Interviewer: The target is the ATP-dependent Clp protease adapter protein ClpS, from Alphaproteobacteria: MSDIDTKPQAVERTKTKQPPLYKVILLNDDYTPREFVVVVLKAVFRMTEEQSYRVMMTAHQLGVCVVATYTRDIAESKTTEANDMGRSAGHPLEFSTEPEE

The starting nanobody, numbered sequentially along its chain, is: EVQLVESGGRLVRTGGSLRLSCAASGRTSNIYHMGWFRQAPGKEREVVAAIGIRTGGTWHADFVKGRFTISRDNAKNTVYLQMNSLKPEDTAVYYCAAKTVSPGHTHVSDYWGQGTQVTVSS

Predicted complex (target, then binder):
């Protein structure tokens, strides 16, 4: 028995076949405690403390900061998790997703 | 563009209640925060309350906690400020504000309404 005739020799065109990527973005607010933002970045996005402070301070300074890039389902799941942490703690913390161009 | 229209400001007596409304129109899908600010004559504008549009998370300034509540009706693209136990020091022009994030770009923009006057008499 052979499963053989299915050997397409074409190199997969990874550039045209990759799933679309999505950015997760931290949107600044002046009300959520900075220490809490760092906790979320470490817990959900597995950042080091140094990375977390840098992201938090960038969002504070510029209004937004890209946190990470994932496939759509992962980006949405992590965004939801982070937003739920903020809401559960009583903060107006918001992360968002946008397609990467 | 986003346009914001406040309504509901009027004269009320000390101890009274008032509900302000802010209706958003235009490119409202880009809005991620809305809030209420106020400015009394001769004073700097100060934030009263804010709400995260997608999460519903809220924040209230200490000077209004227990008296004012921000809320949102997503279907109407409207935020409210319920104001109870009003005091003369609450007299101010109240402004609605919204923050948007640009699609495909990583910058934010602020939009402001024209304001609605609240006057609390003794």
């Amino acid at each position: 028995m052979s499963d053989i005739d299915t050997k397409p020799q074409a190199v997969e065109r990874t550039k045209t076949k990759q799933p679309p990527l999505y950015k997760v973005i931290l949107l600044n607010d002046d009300y959520t405690p900075r220490e809490f933002v760092v906790v979320v970045l470490k817990a959900v996005f597995r950042m080091t403390e140094e990375q977390s402070y840098r992201v938090m301070m960038t969002a504070h300074q510029l209004g937004v900061c890209v946190v990470a890039t994932y496939t759509r389902d992962i980006a949405e799941s992590k965004t939801t998790e982070a937003n739920d942490m903020g809401r559960s703690a009583g903060h107006p913390l918001e992360f968002s997703t946008e397609p990467e161009e | 563009e986003v346009q914001l229209v406040e309504s509901g400001g009027r004269l009320v007596r000390t101890g009274g209640s008032l509900r302000l409304s802010c209706a958003a129109s235009g490119r409202t899908s880009n809005i991620y925060h809305m809030g209420w600010f106020r400015q009394a004559p001769g004073k700097e504008r100060e934030v009263v309350a804010a709400i995260g549009i997608r999460t519903g998370g809220t924040w209230h300034a200490d000077f209004v906690k227990g008296r004012f509540t921000i809320s949102r009706d997503n279907a109407k693209n409207t935020v409210y400020l319920q104001m109870n136990s009003l005091k003369p020091e609450d007299t101010a022009v109240y402004y609605c504000a919204a923050k948007t994030v640009s699609p495909g770009h990583t910058h934010v923009s602020d939009y402001w309404g024209q304001g609605t006057q609240v006057t609390v008499s003794s």

Designer: Every structure and outcome here comes from prediction, not from measurement.

Interviewer: What do the binder mutations H33E and H105F do?

Designer: Computed binding goes down. In CDR3, F105 settles against target I25, L27, S96 and E98. But in CDR1, E33 loses histidine's hydrogen bond to the target's P92 backbone and puts negative charge beside its D29. Binder R54 and T55 also lose hydrogen bonds to target E94.

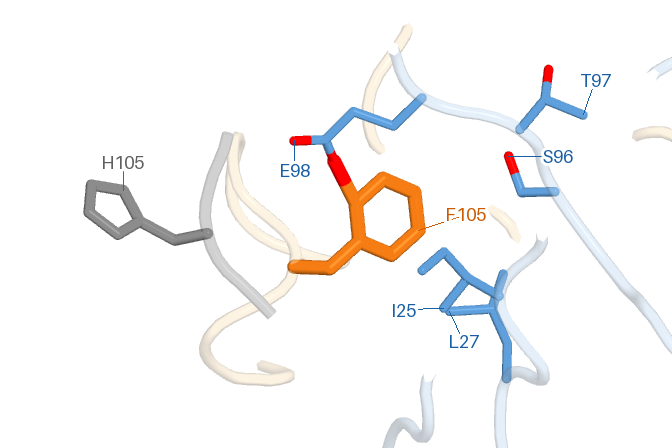
H105F near target I25, L27, S96 and E98, with the old side chain gray, the new one orange and target residues blue. In every panel, a dashed line is a polar contact in that particular model; only those that persist from model to model count as bonds in the text.

Interviewer: And H33E with H105G?

Designer: Computed binding goes up, and this becomes the working design. E33 still sits near target D29, while G105, like the histidine, only grazes the target, so the contacts don't explain the gain. This candidate differs from the previous one only at 105, though, so glycine is favored over phenylalanine there.

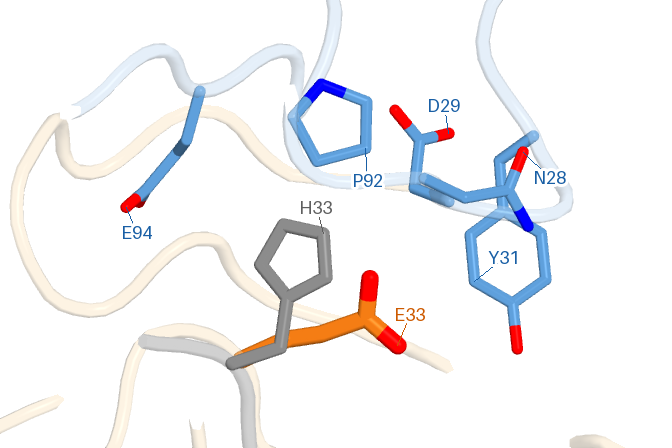
H33E beside target D29, Y31 and P92.

Interviewer: What about K99H and V101K in CDR3?

Designer: Computed binding goes down sharply. K101 keeps valine's contact with target L27, adds V64 and forms a salt bridge with E98. Position 99 shifts from brushing target N28 to brushing Y31. Binder R54 loses its hydrogen bond to target S96, but other contacts form, leaving so large a drop unexplained.

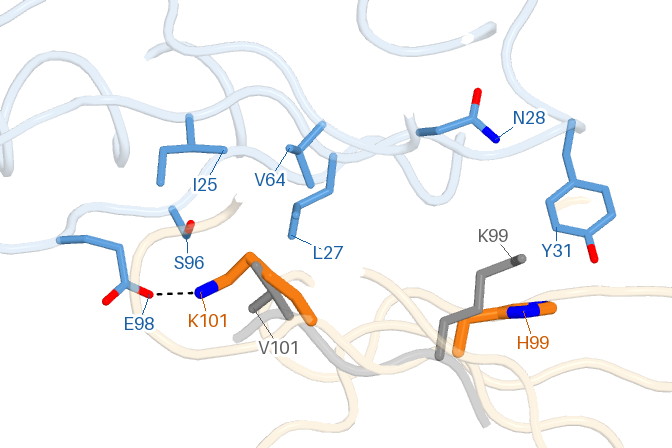
V101K and K99H with target L27, N28, Y31, V64 and E98.

Interviewer: How do Y32P and T55R fare?

Designer: Computed binding goes far down, with no reliable pose to inspect. Binder Y32 had rested on target L27 and bonded to the N28 backbone, while T55, in CDR2, lay against target N83 and bonded to E94. Proline may distort CDR1, or arginine may be too long for its site.

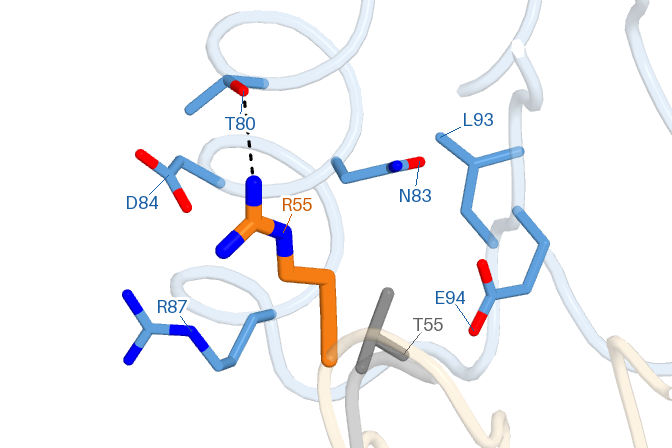
T55R among target N83, R87, L93 and E94.

Interviewer: What happens with E33I and T55S?

Designer: Computed binding goes up, and both mutations enter the working design. I33 removes the negative charge near target D29 and leans on P92. S55 keeps threonine's contact with target N83 and its hydrogen bonds to E94, and also bonds to the L93 backbone. Losing a methyl group may let the hydroxyl sit better, though either mutation could be responsible.

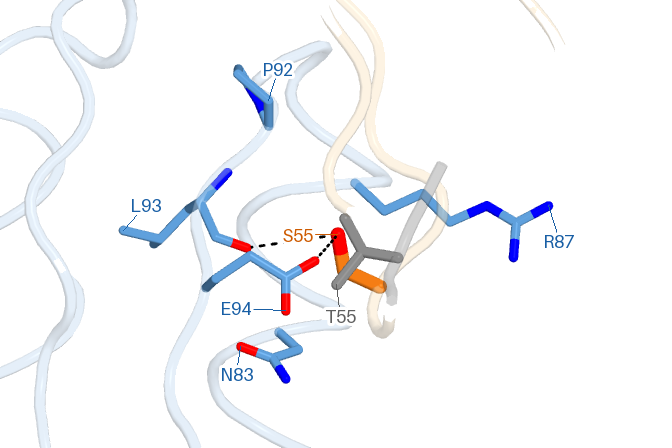
T55S beside target N83, L93 and E94.

Interviewer: And Y32T with S55Y?

Designer: Computed binding goes down steeply, and the pose is too uncertain to read. Threonine probably cannot replace the Y32 ring lying across target L27 and E94. Tyrosine at 55 may also crowd the place where serine bonds to target L93 and E94.

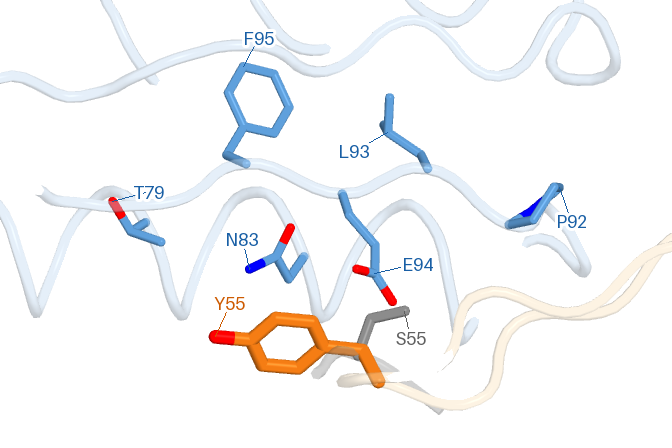
S55Y with target N83, L93, E94 and F95.

Interviewer: What do Y32I and G105D give?

Designer: Computed binding again goes far down, without a trustworthy pose. Isoleucine lacks tyrosine's ring and has no hydroxyl to offer the target's N28 backbone. Aspartate replaces a glycine lying near target E98, so repulsion is another possible cause.

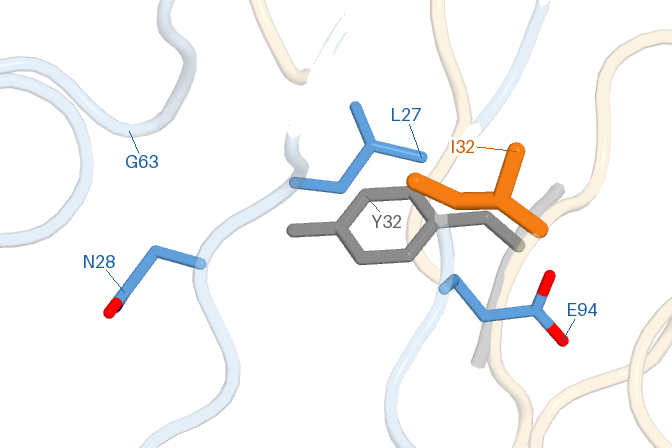
Y32I near target L27, N28 and E94.

Interviewer: How about A50L and G56N in CDR2?

Designer: Computed binding holds about level, so neither is kept. L50 retains alanine's contact with target Y31 and reaches P92, while N56 skims target R87 and E94 just as glycine does. There seems to be room for these larger side chains, but no evident reward.

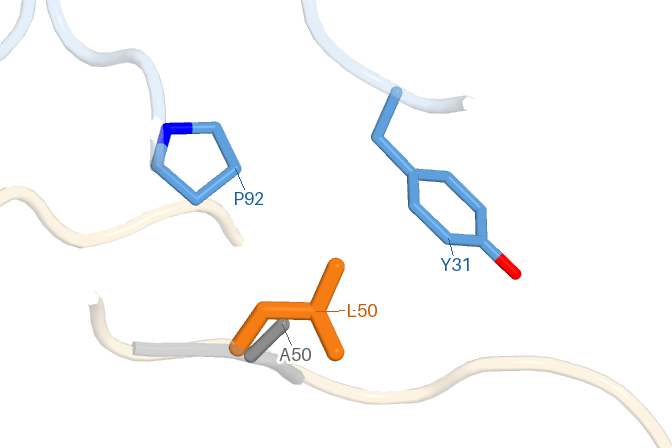
A50L beside target Y31 and P92.

Interviewer: And G52H with S55H?

Designer: Computed binding goes down by a wide margin. H52 presses on target P92 and E94 and bonds to E94, where glycine hardly made contact. However, H55 loses serine's hydrogen bonds, and the backbones of binder I53 and R54 let go of target E94. The added bulk probably pushes the loop out of place.

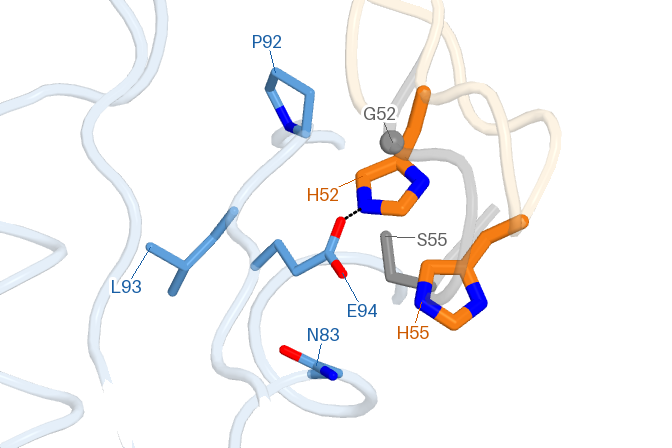
S55H and G52H with target N83, P92, L93 and E94.

Interviewer: What comes of I33E and V108T?

Designer: Computed binding goes up, making this the working design. E33 gives up isoleucine's packing against target P92 and only brushes N28, D29 and Y31. In CDR3, T108 rests on target G63 as valine did, and binder Y32 loses its bond to target N28. These contacts don't account for the improvement.

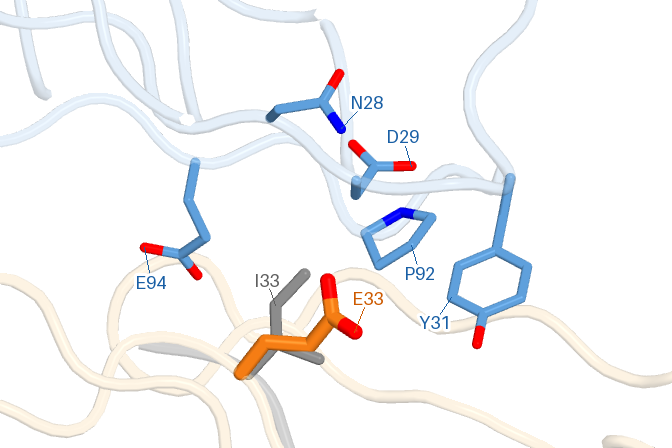
I33E near target N28, D29, Y31 and P92.

Interviewer: What about R54S and T108G?

Designer: Computed binding goes down. S54 preserves the backbone bond to target E94, but G108 no longer rests on target G63. That lost packing may matter, though the arginine's removal could too. New contacts, including a salt bridge from binder K99 to target D30, do not compensate.

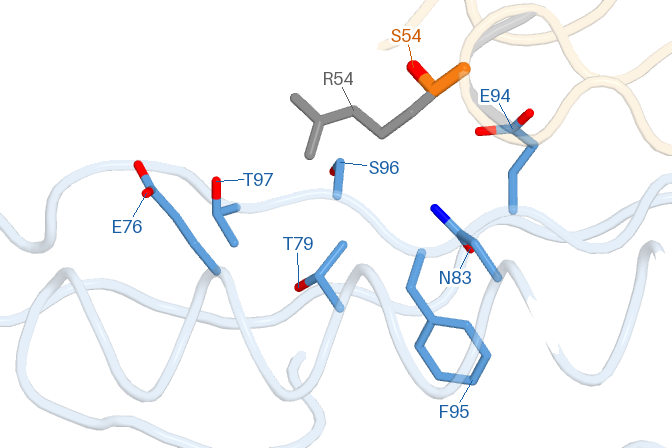
R54S with target N83, E94 and S96.

Interviewer: And S102T with G105E?

Designer: This pair sends computed binding down. Both positions lose their light touch on target E98, and the backbone of binder G104 loses its hydrogen bond to target K23. The new glutamate may be repelled by target E98, shifting the loop.

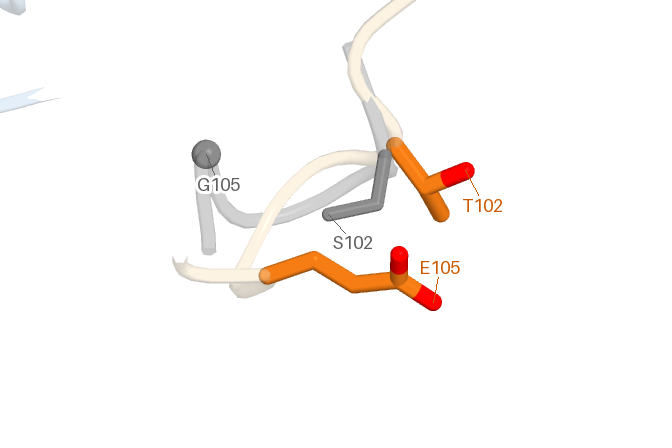
G105E and S102T, with the old binder laid onto the new pose.

Interviewer: How does the candidate with T108V and D110E do?

Designer: Computed binding is essentially unchanged, and the working design stays. V108 keeps the contact with target G63 and adds V64, while neither acid at 110 steadily touches the target. This suggests that threonine's hydroxyl at 108 is not essential.

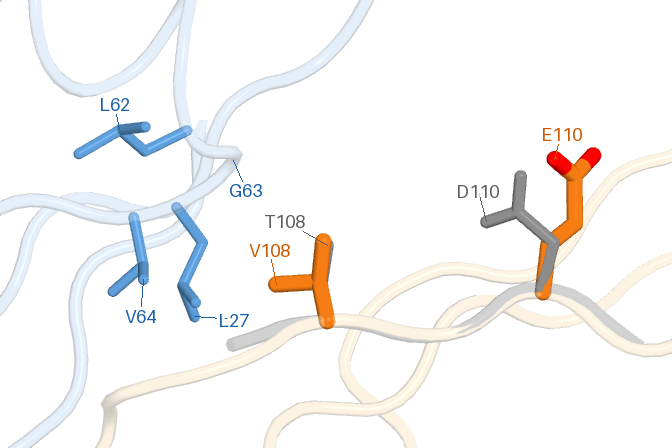
T108V and D110E with target L27, G63 and V64.

Interviewer: What do R54Y and S55D do?

Designer: Computed binding goes down heavily, and no dependable pose emerges. In the working design, both binder positions hydrogen-bond to target E94. Aspartate at 55 would put an acid next to that glutamate, a plausible penalty, although the tyrosine's share is unknown.

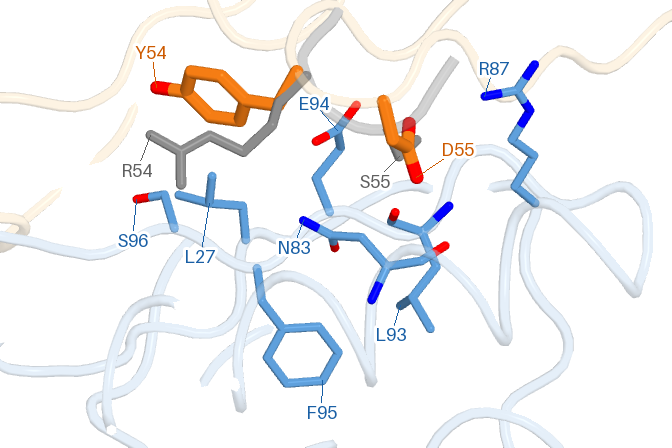
S55D and R54Y near target N83, R87, L93 and E94.

Interviewer: And R54E with T58R?

Designer: Computed binding goes a long way down. E54 keeps the backbone bond to target E94, and R58, like threonine, only skims target G90 and H91. The contacts explain little, though negative charge near target E94 may be unfavorable.

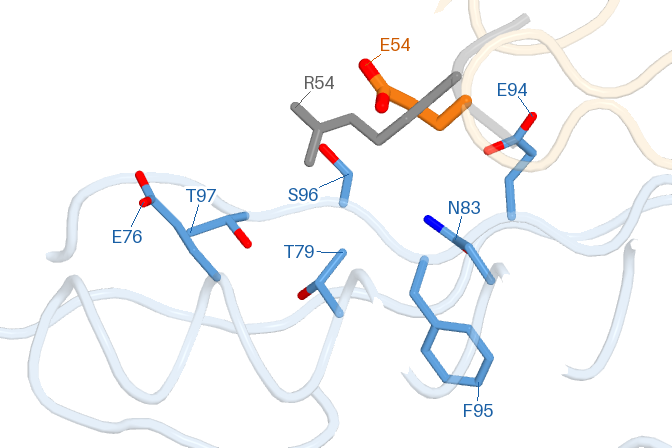
R54E with target E76, E94 and S96.

Interviewer: What follows from G104S and G105F?

Designer: Computed binding goes down. F105 lies against target I25 and E98, which glycine only grazes, but S104 loses the backbone bonds to target K23 and E98. Binder I53 also loses its bond to target E94. The glycines may allow a loop shape that larger residues disturb.

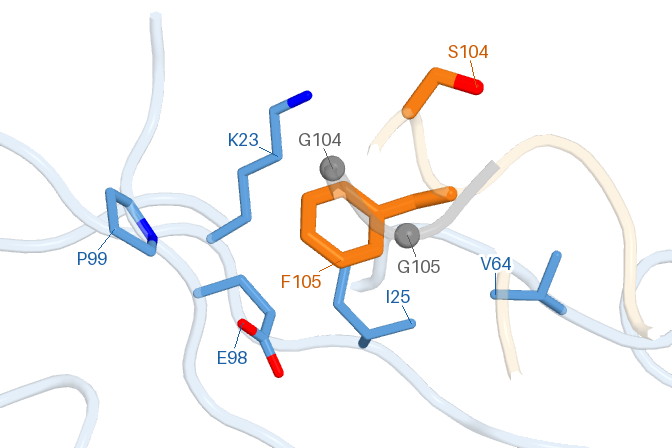
G105F and G104S near target K23, I25 and E98.

Interviewer: How about S55R and W59Y?

Designer: Computed binding goes down markedly. Y59 covers target Y31 and P92 as tryptophan does. R55 still touches target N83 but loses serine's bonds to R87, L93 and E94, and binder I53 and R54 lose theirs to target E94. That points toward bulk at 55, without isolating it.

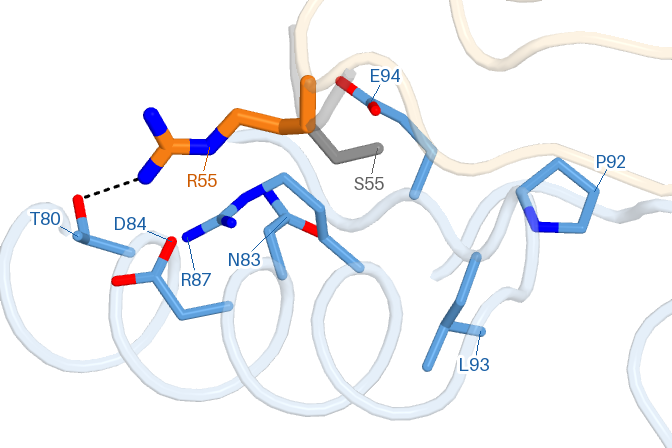
S55R among target N83, R87, L93 and E94.

Interviewer: And E33Q with G105Y?

Designer: With these, computed binding goes down. Q33 makes only glancing contact, like glutamate. Y105 adds packing against target K23, I25 and E98 and a hydrogen bond to E98. Yet binder G104 loses its backbone bonds to target K23 and E98, and binder I53 its bond to target E94.

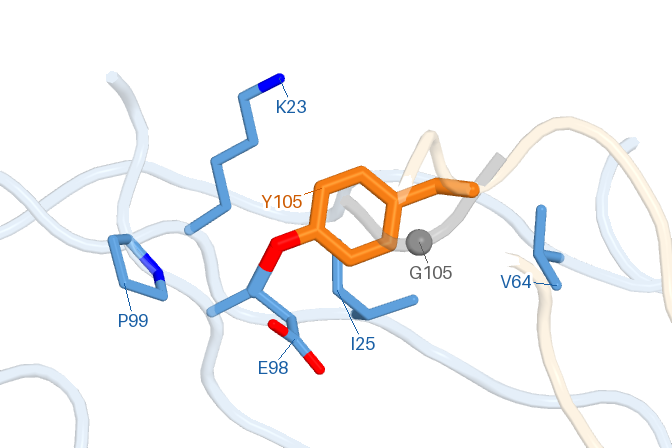
G105Y beside target K23, I25 and E98.

Interviewer: What if G105Y comes with T108V?

Designer: Computed binding goes down here too. V108 sits on target G63 as threonine does, and Y105 lies against target I25 and E98, but binder G104 again loses its backbone bonds. A ring at 105 seems to cost more in loop placement than it earns in packing.

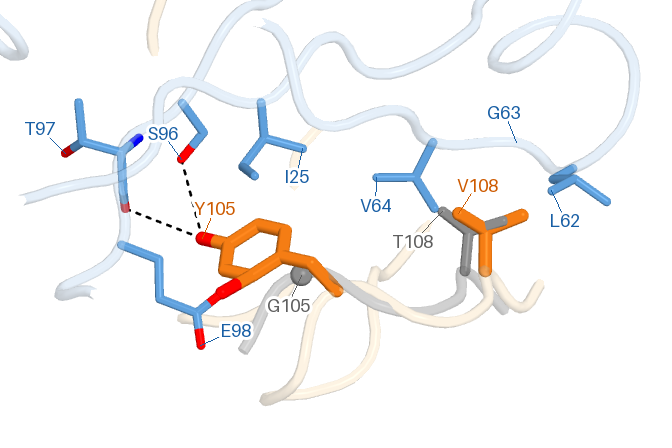
G105Y and T108V with target I25, G63, V64 and E98.

Interviewer: Which design comes out best overall?

Designer: The one carrying H33E, T55S, H105G and V108T. Its computed binding is far above the start's, and its interface is predicted with confidence. Its sequence is: EVQLVESGGRLVRTGGSLRLSCAASGRTSNIYEMGWFRQAPGKEREVVAAIGIRSGGTWHADFVKGRFTISRDNAKNTVYLQMNSLKPEDTAVYYCAAKTVSPGGTHTSDYWGQGTQVTVSS

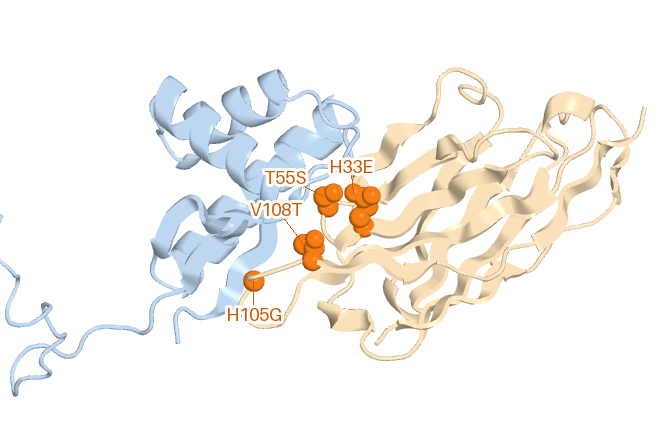
The whole final complex, with the target pale blue, the binder pale orange and side chains that differ from the start as orange spheres.

Interviewer: So what does this target want from a binder?

Designer: The predictions favor a CDR2 whose backbone at 53 to 55 hydrogen-bonds to target E94. Binder position 55 suits a small hydroxyl side chain, with serine also reaching target N83, R87 and L93. Around it, they favor keeping aromatic and hydrophobic packing: binder Y32 and V101 on target L27, and binder V47, A50 and W59 on target Y31.

In CDR3, they favor glycines at 104 and 105, with the G104 backbone bonding to target K23 and E98, and threonine or valine at 108 against target G63. Binder position 33 shows no clear preference.

They disfavor candidates that replace Y32, put bulk at 55 or a ring at 105, or bring acids to 54, 55 or 105. Because the mutations come in pairs, most of these preferences are inferences. The recurring pattern is that extra side-chain packing does not raise predicted binding when backbone hydrogen bonds are lost along with it.